Mutating a nanobody against a DUF2316 family protein

Target, a DUF2316 family protein from Gleimia hominis: MSINAKQCDATAHELQNLCNKLTVSPAWIATKLGYANEQYLHEVLAIAPSVNPAEVWRVRDFLCAVAAKEGVRVPAFSVLKSSMRSTAKMWFGNWEVPAVD

Starting nanobody: QVQLVETGGGLVQAGGSLRLSCAASGSTFSSYNMGWFRQAPGKEREFVATIDHSGSLTYYADSVKGRFTISRDNGKNMVYLQMHSLKPEDTAIYYCAAKIDYGFGGSPGDEYWGQGTQVTVSS

The two are predicted to dock like this:
Amino acid sequence: MSINAKQCDATAHELQNLCNKLTVSPAWIATKLGYANEQYLHEVLAIAPSVNPAEVWRVRDFLCAVAAKEGVRVPAFSVLKSSMRSTAKMWFGNWEVPAVD
Amino acid sequence: QVQLVETGGGLVQAGGSLRLSCAASGSTFSSYNMGWFRQAPGKEREFVATIDHSGSLTYYADSVKGRFTISRDNGKNMVYLQMHSLKPEDTAIYYCAAKIDYGFGGSPGDEYWGQGTQVTVSS
Repeated sequence: MSINAKQCDATAHELQNLCNKLTVSPAWIATKLGYANEQYLHEVLAIAPSVNPAEVWRVRDFLCAVAAKEGVRVPAFSVLKSSMRSTAKMWFGNWEVPAVD
Repeated sequence: QVQLVETGGGLVQAGGSLRLSCAASGSTFSSYNMGWFRQAPGKEREFVATIDHSGSLTYYADSVKGRFTISRDNGKNMVYLQMHSLKPEDTAIYYCAAKIDYGFGGSPGDEYWGQGTQVTVSS
């Protein structure tokens, strides 16, 4: 009934796989998200314990926006489903996705 | 299966402090992630602070960072919100909530809410 380690691992793999399919570099992604370096991006993609769940959603939404611009097919996320975005914003706060220009 | 009761609300002048308490009863408290939320008249309920089941991870809304502290005591089945430097815009009903599925939009059935406690901050 609750998210567990298997669901967390599946989500991290889904995000990492999407990131790997994009032509933009991890360094570019980290810069657009306002991160100091791509190491923090890797911590978010791995869903490290210190990462706010809202930031995981922010990365998800940004990667999906980049994928749309590149014509890359996004996965059917097993946990981070669009229908749950409103609940996530209520529990963890709002997030803003940067423009993919 | 978790029942939550908030206490500690009241009237306080701007700049003052209050400590809210949330007493949990029922199922195993230490399995639940906990949160404080608030709703001002005419506004949607909003996130204030959350704390994971172990007490190790806390998250705050930007509007309360540095002024509010969430904590928990799993031995007493309590969650607290220590509020300092209160402002009139902090006036709201404050709700305690519990959720096993913390991060990513778990089932709606995993979520429990208290009745709320009123906090009024006068100038």

Residues are numbered sequentially along each chain, without an antibody scheme, and belong to the nanobody unless marked as the target's. All structures and outcomes here were computed, and none was measured.

The site combined helices and loops. In the starting model, target W91 lay against F37, F47, T50, A97 and K99 and formed a hydrogen bond with E111. W113 met target M90, Y59 met target N52 and P53, and F104 in CDR3 rested on a nonpolar patch including target I47, V79 and L80. Each variant was built on and compared with the template, the best design up to that point.

N33D/E111I came out ahead in the prediction and became the template. In CDR3, I111 gave up glutamate's hydrogen bond to target W91 and instead packed against that ring and target T87, while D33 in CDR1 only grazed the target. A nonpolar neighbor may suit the tryptophan better, though the two mutations were not separated.

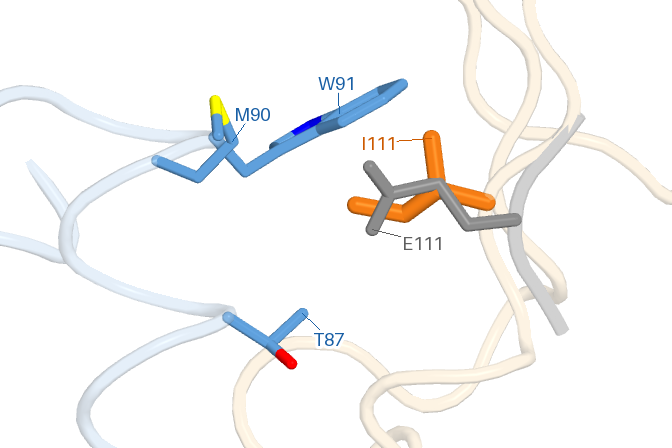
E111I beside target T87, M90 and W91, with the earlier binder overlaid on the new pose, the old side chain gray, the new one orange and target residues blue. These views use one predicted model apiece and draw its polar contacts as dashes; the text follows the consensus of the predictions, so the two can differ.

G35S/A98L/F104W/S107T fell far behind, and the model could not place it reliably. F104 had been well packed, whereas the other positions made only glancing contact. Tryptophan may have been too large for that patch, but leucine at 98 could also have disturbed the loop's base.

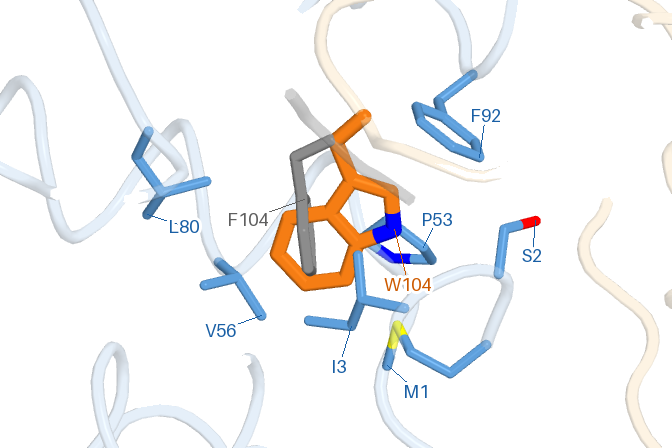
F104W with target I3, P53, V56 and L80.

Y102F finished about level with the template and was not kept. With or without its hydroxyl, the ring only brushed target Q7, and a new hydrogen bond from the G103 backbone to target N4 brought no clear advantage.

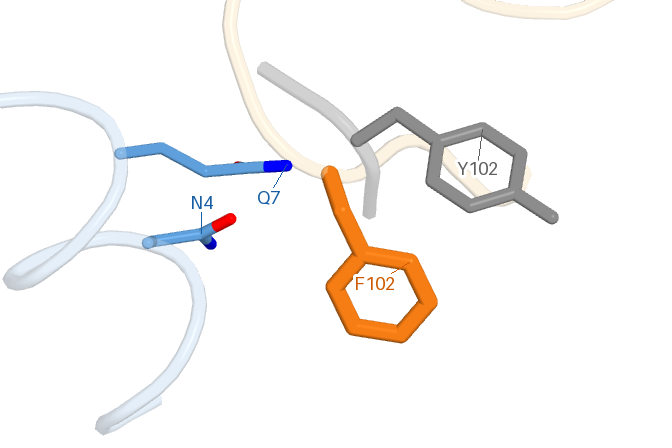
Y102F near target N4 and Q7.

With M34E/T50Y/D52I/I111V, the design dropped far behind and had no dependable pose. T50 and I111 had flanked target W91, and D52 had met target S2. Tyrosine could have crowded the tryptophan, and glutamate at the usually buried position 34 could have unsettled the fold.

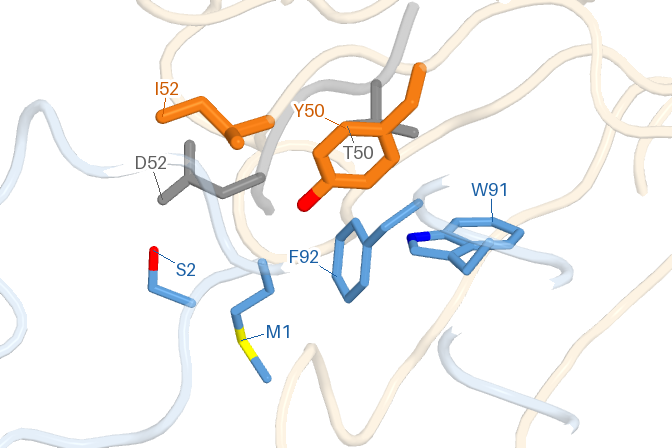
T50Y and D52I with target M1, S2, W91 and F92.

T50D/Y59F also came out far behind, its placement uncertain. In CDR2, it put a charge where threonine had touched target W91 and removed the hydroxyl from the ring lying on target N52 and P53. The cost of burying aspartate was one plausible cause.

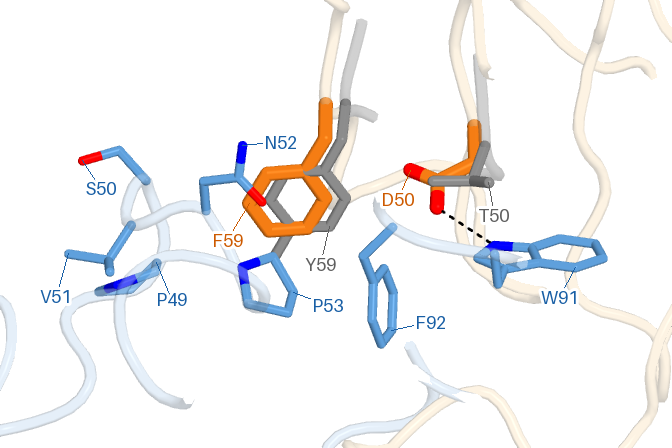
Y59F and T50D with target P49, N52, P53 and W91.

F104K alone put the design far behind, with no trustworthy pose. Phenylalanine had packed among target I3, I47, P53, V79 and L80. A flexible, charged lysine was probably a poor replacement among these nonpolar side chains.

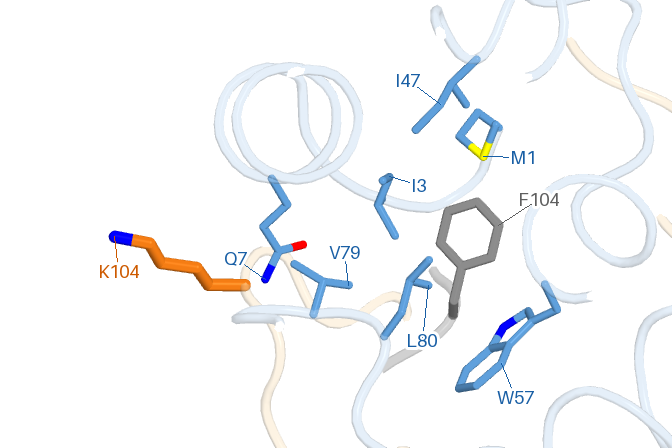
F104K, overlaid on the template's pose, with target I3, I47, V79 and L80.

D52G/F104S came out behind, and its pose too was unresolved. Glycine removed the side chain that had met target S2, and serine was likely too small and polar to cover the patch beneath F104.

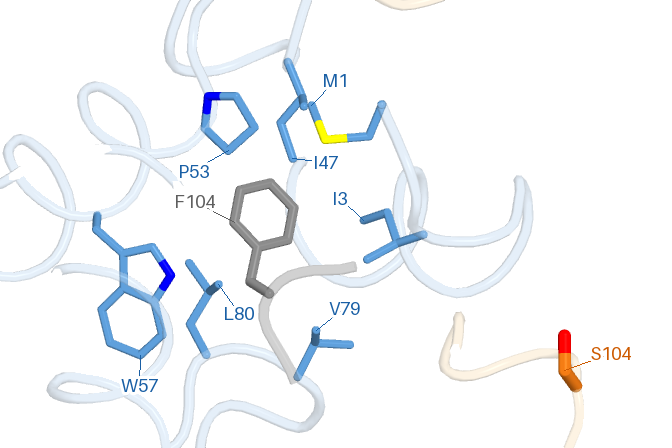
F104S, overlaid on the template's pose, with target I47, P53, V79 and L80.

The single mutation A97E landed far behind, without a reliable pose. Alanine's methyl group, at the base of CDR3, had sat against target W91. That space apparently could not accept glutamate's length, its charge, or both.

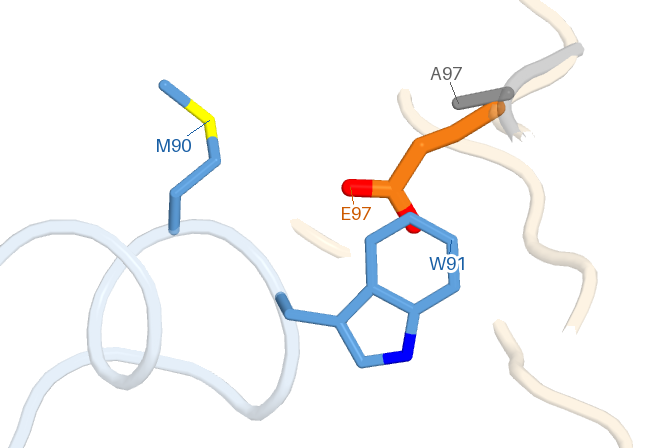
A97E, overlaid on the template's pose, beside target M90 and W91.

For M34Y/L57I/Y59I/D101Y, the prediction fell far behind and settled on no convincing arrangement. Only Y59 had made substantial contact, with target N52 and P53. Isoleucine could have spoiled that flat packing, although the three other changes left the cause open.

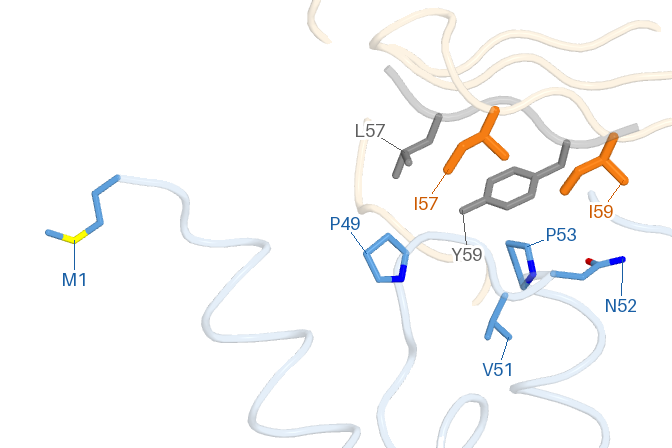
Y59I and L57I with target P49, V51, N52 and P53.

L57T/A97S/F104L/G105E trailed far behind, again with an uncertain pose. It placed a hydroxyl where A97 had met target W91, shrank the side chain at 104, and added a charge where G105 had skimmed target V79 and M84. Any of these could have disrupted nonpolar packing.

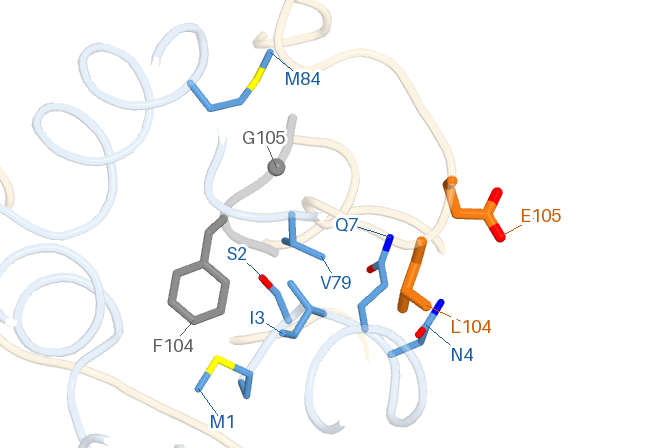
F104L and G105E, overlaid on the template's pose, with target I3, Q7, V79 and M84.

T50V moved ahead in the prediction and was carried forward. Valine has nearly threonine's shape, with a methyl in place of the hydroxyl. It kept the contact with target W91 and reached target F92, while Y59 gained packing on target V51. This aromatic corner seemed to prefer a small, wholly nonpolar neighbor.

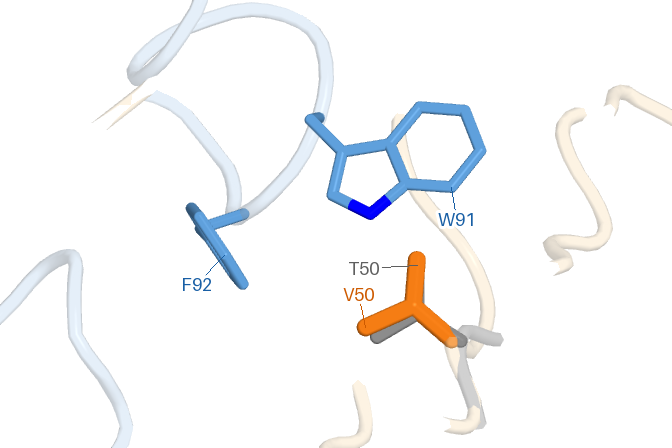
T50V beside target W91 and F92.

D101P/Y102F/G103Y/S107R came out far ahead and became the template. Where glycine had scarcely met the target, Y103 packed on target N4, C8, I47 and P53. F102, previously a marginal position, settled on target V79 and M84. F104 left target P53 and gained a backbone hydrogen bond to target W57, and D33 now packed on target W91. P101 made no lasting contact, and R107 only light ones. Since Y102F alone had made no clear difference, the gain plausibly came from a rearranged loop presenting its rings together.

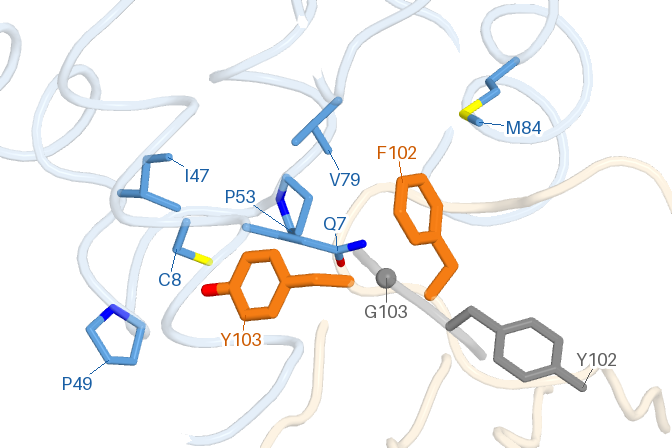
G103Y and Y102F, with the earlier binder overlaid on the new pose, among target C8, I47, P53, V79 and M84.

Y59F/G105M ended far behind. F59 still packed on target V51, N52 and P53, but lost tyrosine's hydrogen bond to the backbone of target P49 and its contact with target F92. F102 also came off target V79 and M84, and D33 off target W91, despite new contacts from Y103 and F104. The missing hydroxyl could have been responsible, as could a loop displaced by methionine at the previously compact position 105.

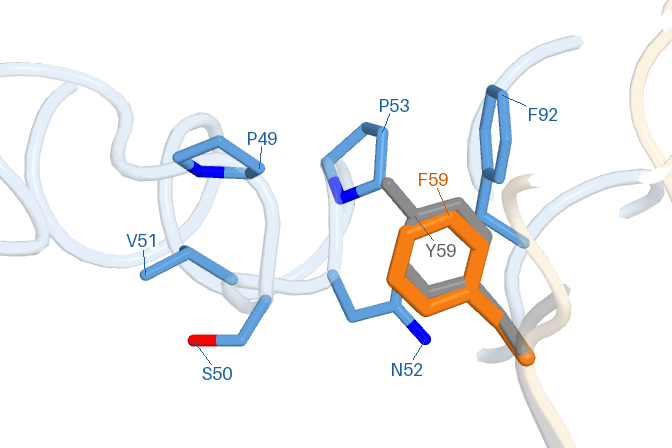
Y59F with target P49, V51, N52, P53 and F92.

G35M/K99V left the design far behind and without a credible pose. G35 had lain near target W91 and K99 had packed on it, probably through its hydrocarbon stem. Methionine may have filled space the tryptophan needed, while valine may have been too short to replace lysine.

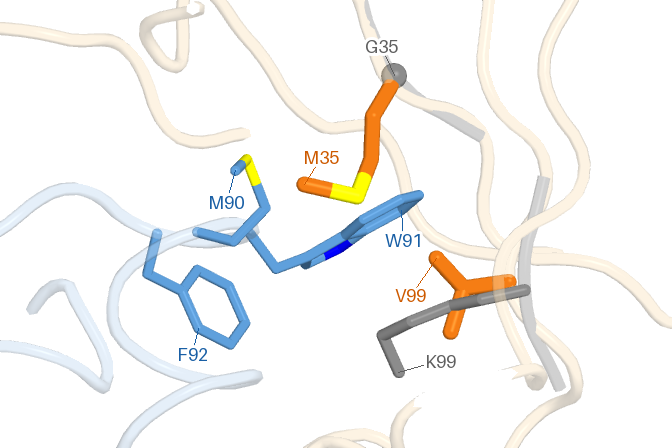
K99V and G35M, overlaid on the template's pose, with target M90, W91 and F92.

Reverting four positions with V50T/F102Y/Y103G/R107S set the design far behind. T50 lost target F92, Y102 kept target M84 but lost target V79, and G103 offered a backbone hydrogen bond to target Q7 in place of the ring's broad packing. Y59 also lost its bond to target P49. P101 remained, so proline alone evidently could not sustain the earlier gains.

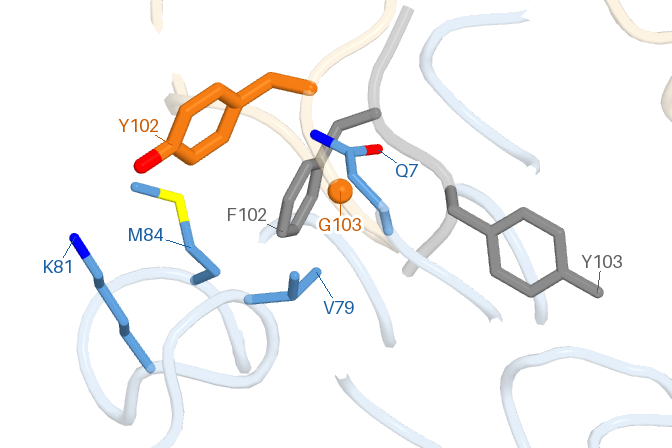
Y103G and F102Y, with the earlier binder overlaid on the new pose, near target Q7, V79 and M84.

D33M/F104Y finished far behind, and its position on the target was uncertain. In the template, F104 was surrounded by target C8, T11, I47, V56, W57, V79 and L80, where an added hydroxyl might have lacked room or a partner. Replacing D33, which touched target W91, could also have contributed.

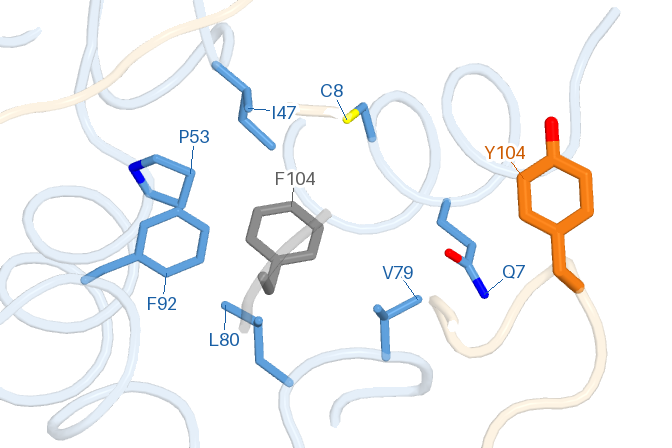
F104Y, overlaid on the template's pose, with target C8, I47, V79 and L80.

Y103G/F104W/G105P/I111V came out far behind, in a shifted pose. W104 lay outside phenylalanine's pocket, just brushing target S2 and Q7. G103 traded ring packing for a backbone hydrogen bond to target Q7, P105 made no steady contact, and V111 met target M90 instead of W91. New contacts from D33 and F102 did not compensate, probably because the loop had lost its main nonpolar anchors.

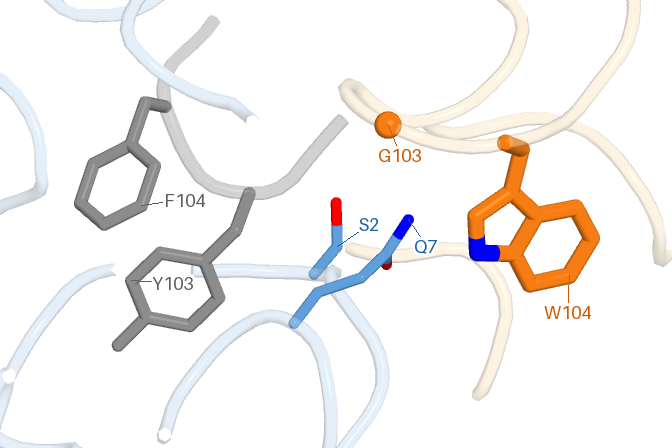
F104W and Y103G, with the earlier binder overlaid on the new pose, near target S2 and Q7.

The best design carried N33D/T50V/D101P/Y102F/G103Y/S107R/E111I. It came out far ahead of the starting nanobody in the prediction, with a confidently modelled interface.

Final nanobody: QVQLVETGGGLVQAGGSLRLSCAASGSTFSSYDMGWFRQAPGKEREFVAVIDHSGSLTYYADSVKGRFTISRDNGKNMVYLQMHSLKPEDTAIYYCAAKIPFYFGGRPGDIYWGQGTQVTVSS

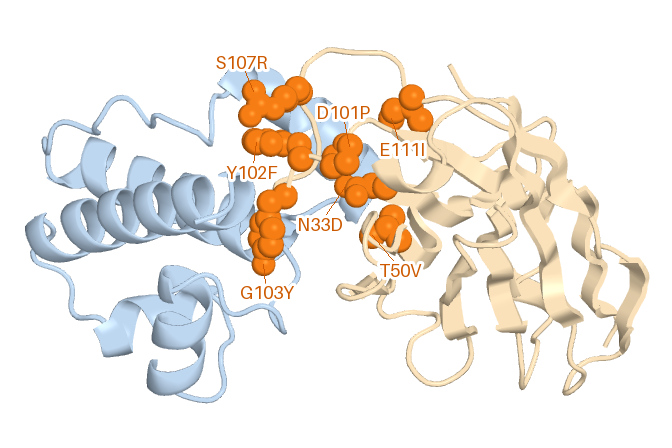
The final complex, with the target pale blue, the binder pale orange and side chains that differ from the start shown as orange spheres.

The predictions favored a close, largely nonpolar cradle for target M90, W91 and F92. It was built from aromatic F37, F47 and W113, small A97 and V50, and I111 and K99, with D33 alongside. They also favored adjacent rings in CDR3: F102 on target V79 and M84, Y103 against target C8, I47 and P53, and F104 in the pocket lined by target I47, V56, W57, V79 and L80. Tyrosine suited position 59, where it could both pack and donate a hydrogen bond to the backbone of target P49.

The clearest things to avoid were glutamate at 97 and lysine at 104, each unfavorable on its own. Every other replacement of F104 also came out behind, as did bulk or charge at 50 and any side chain at G35 or G105, but these were tried only alongside other mutations and are less certain warnings.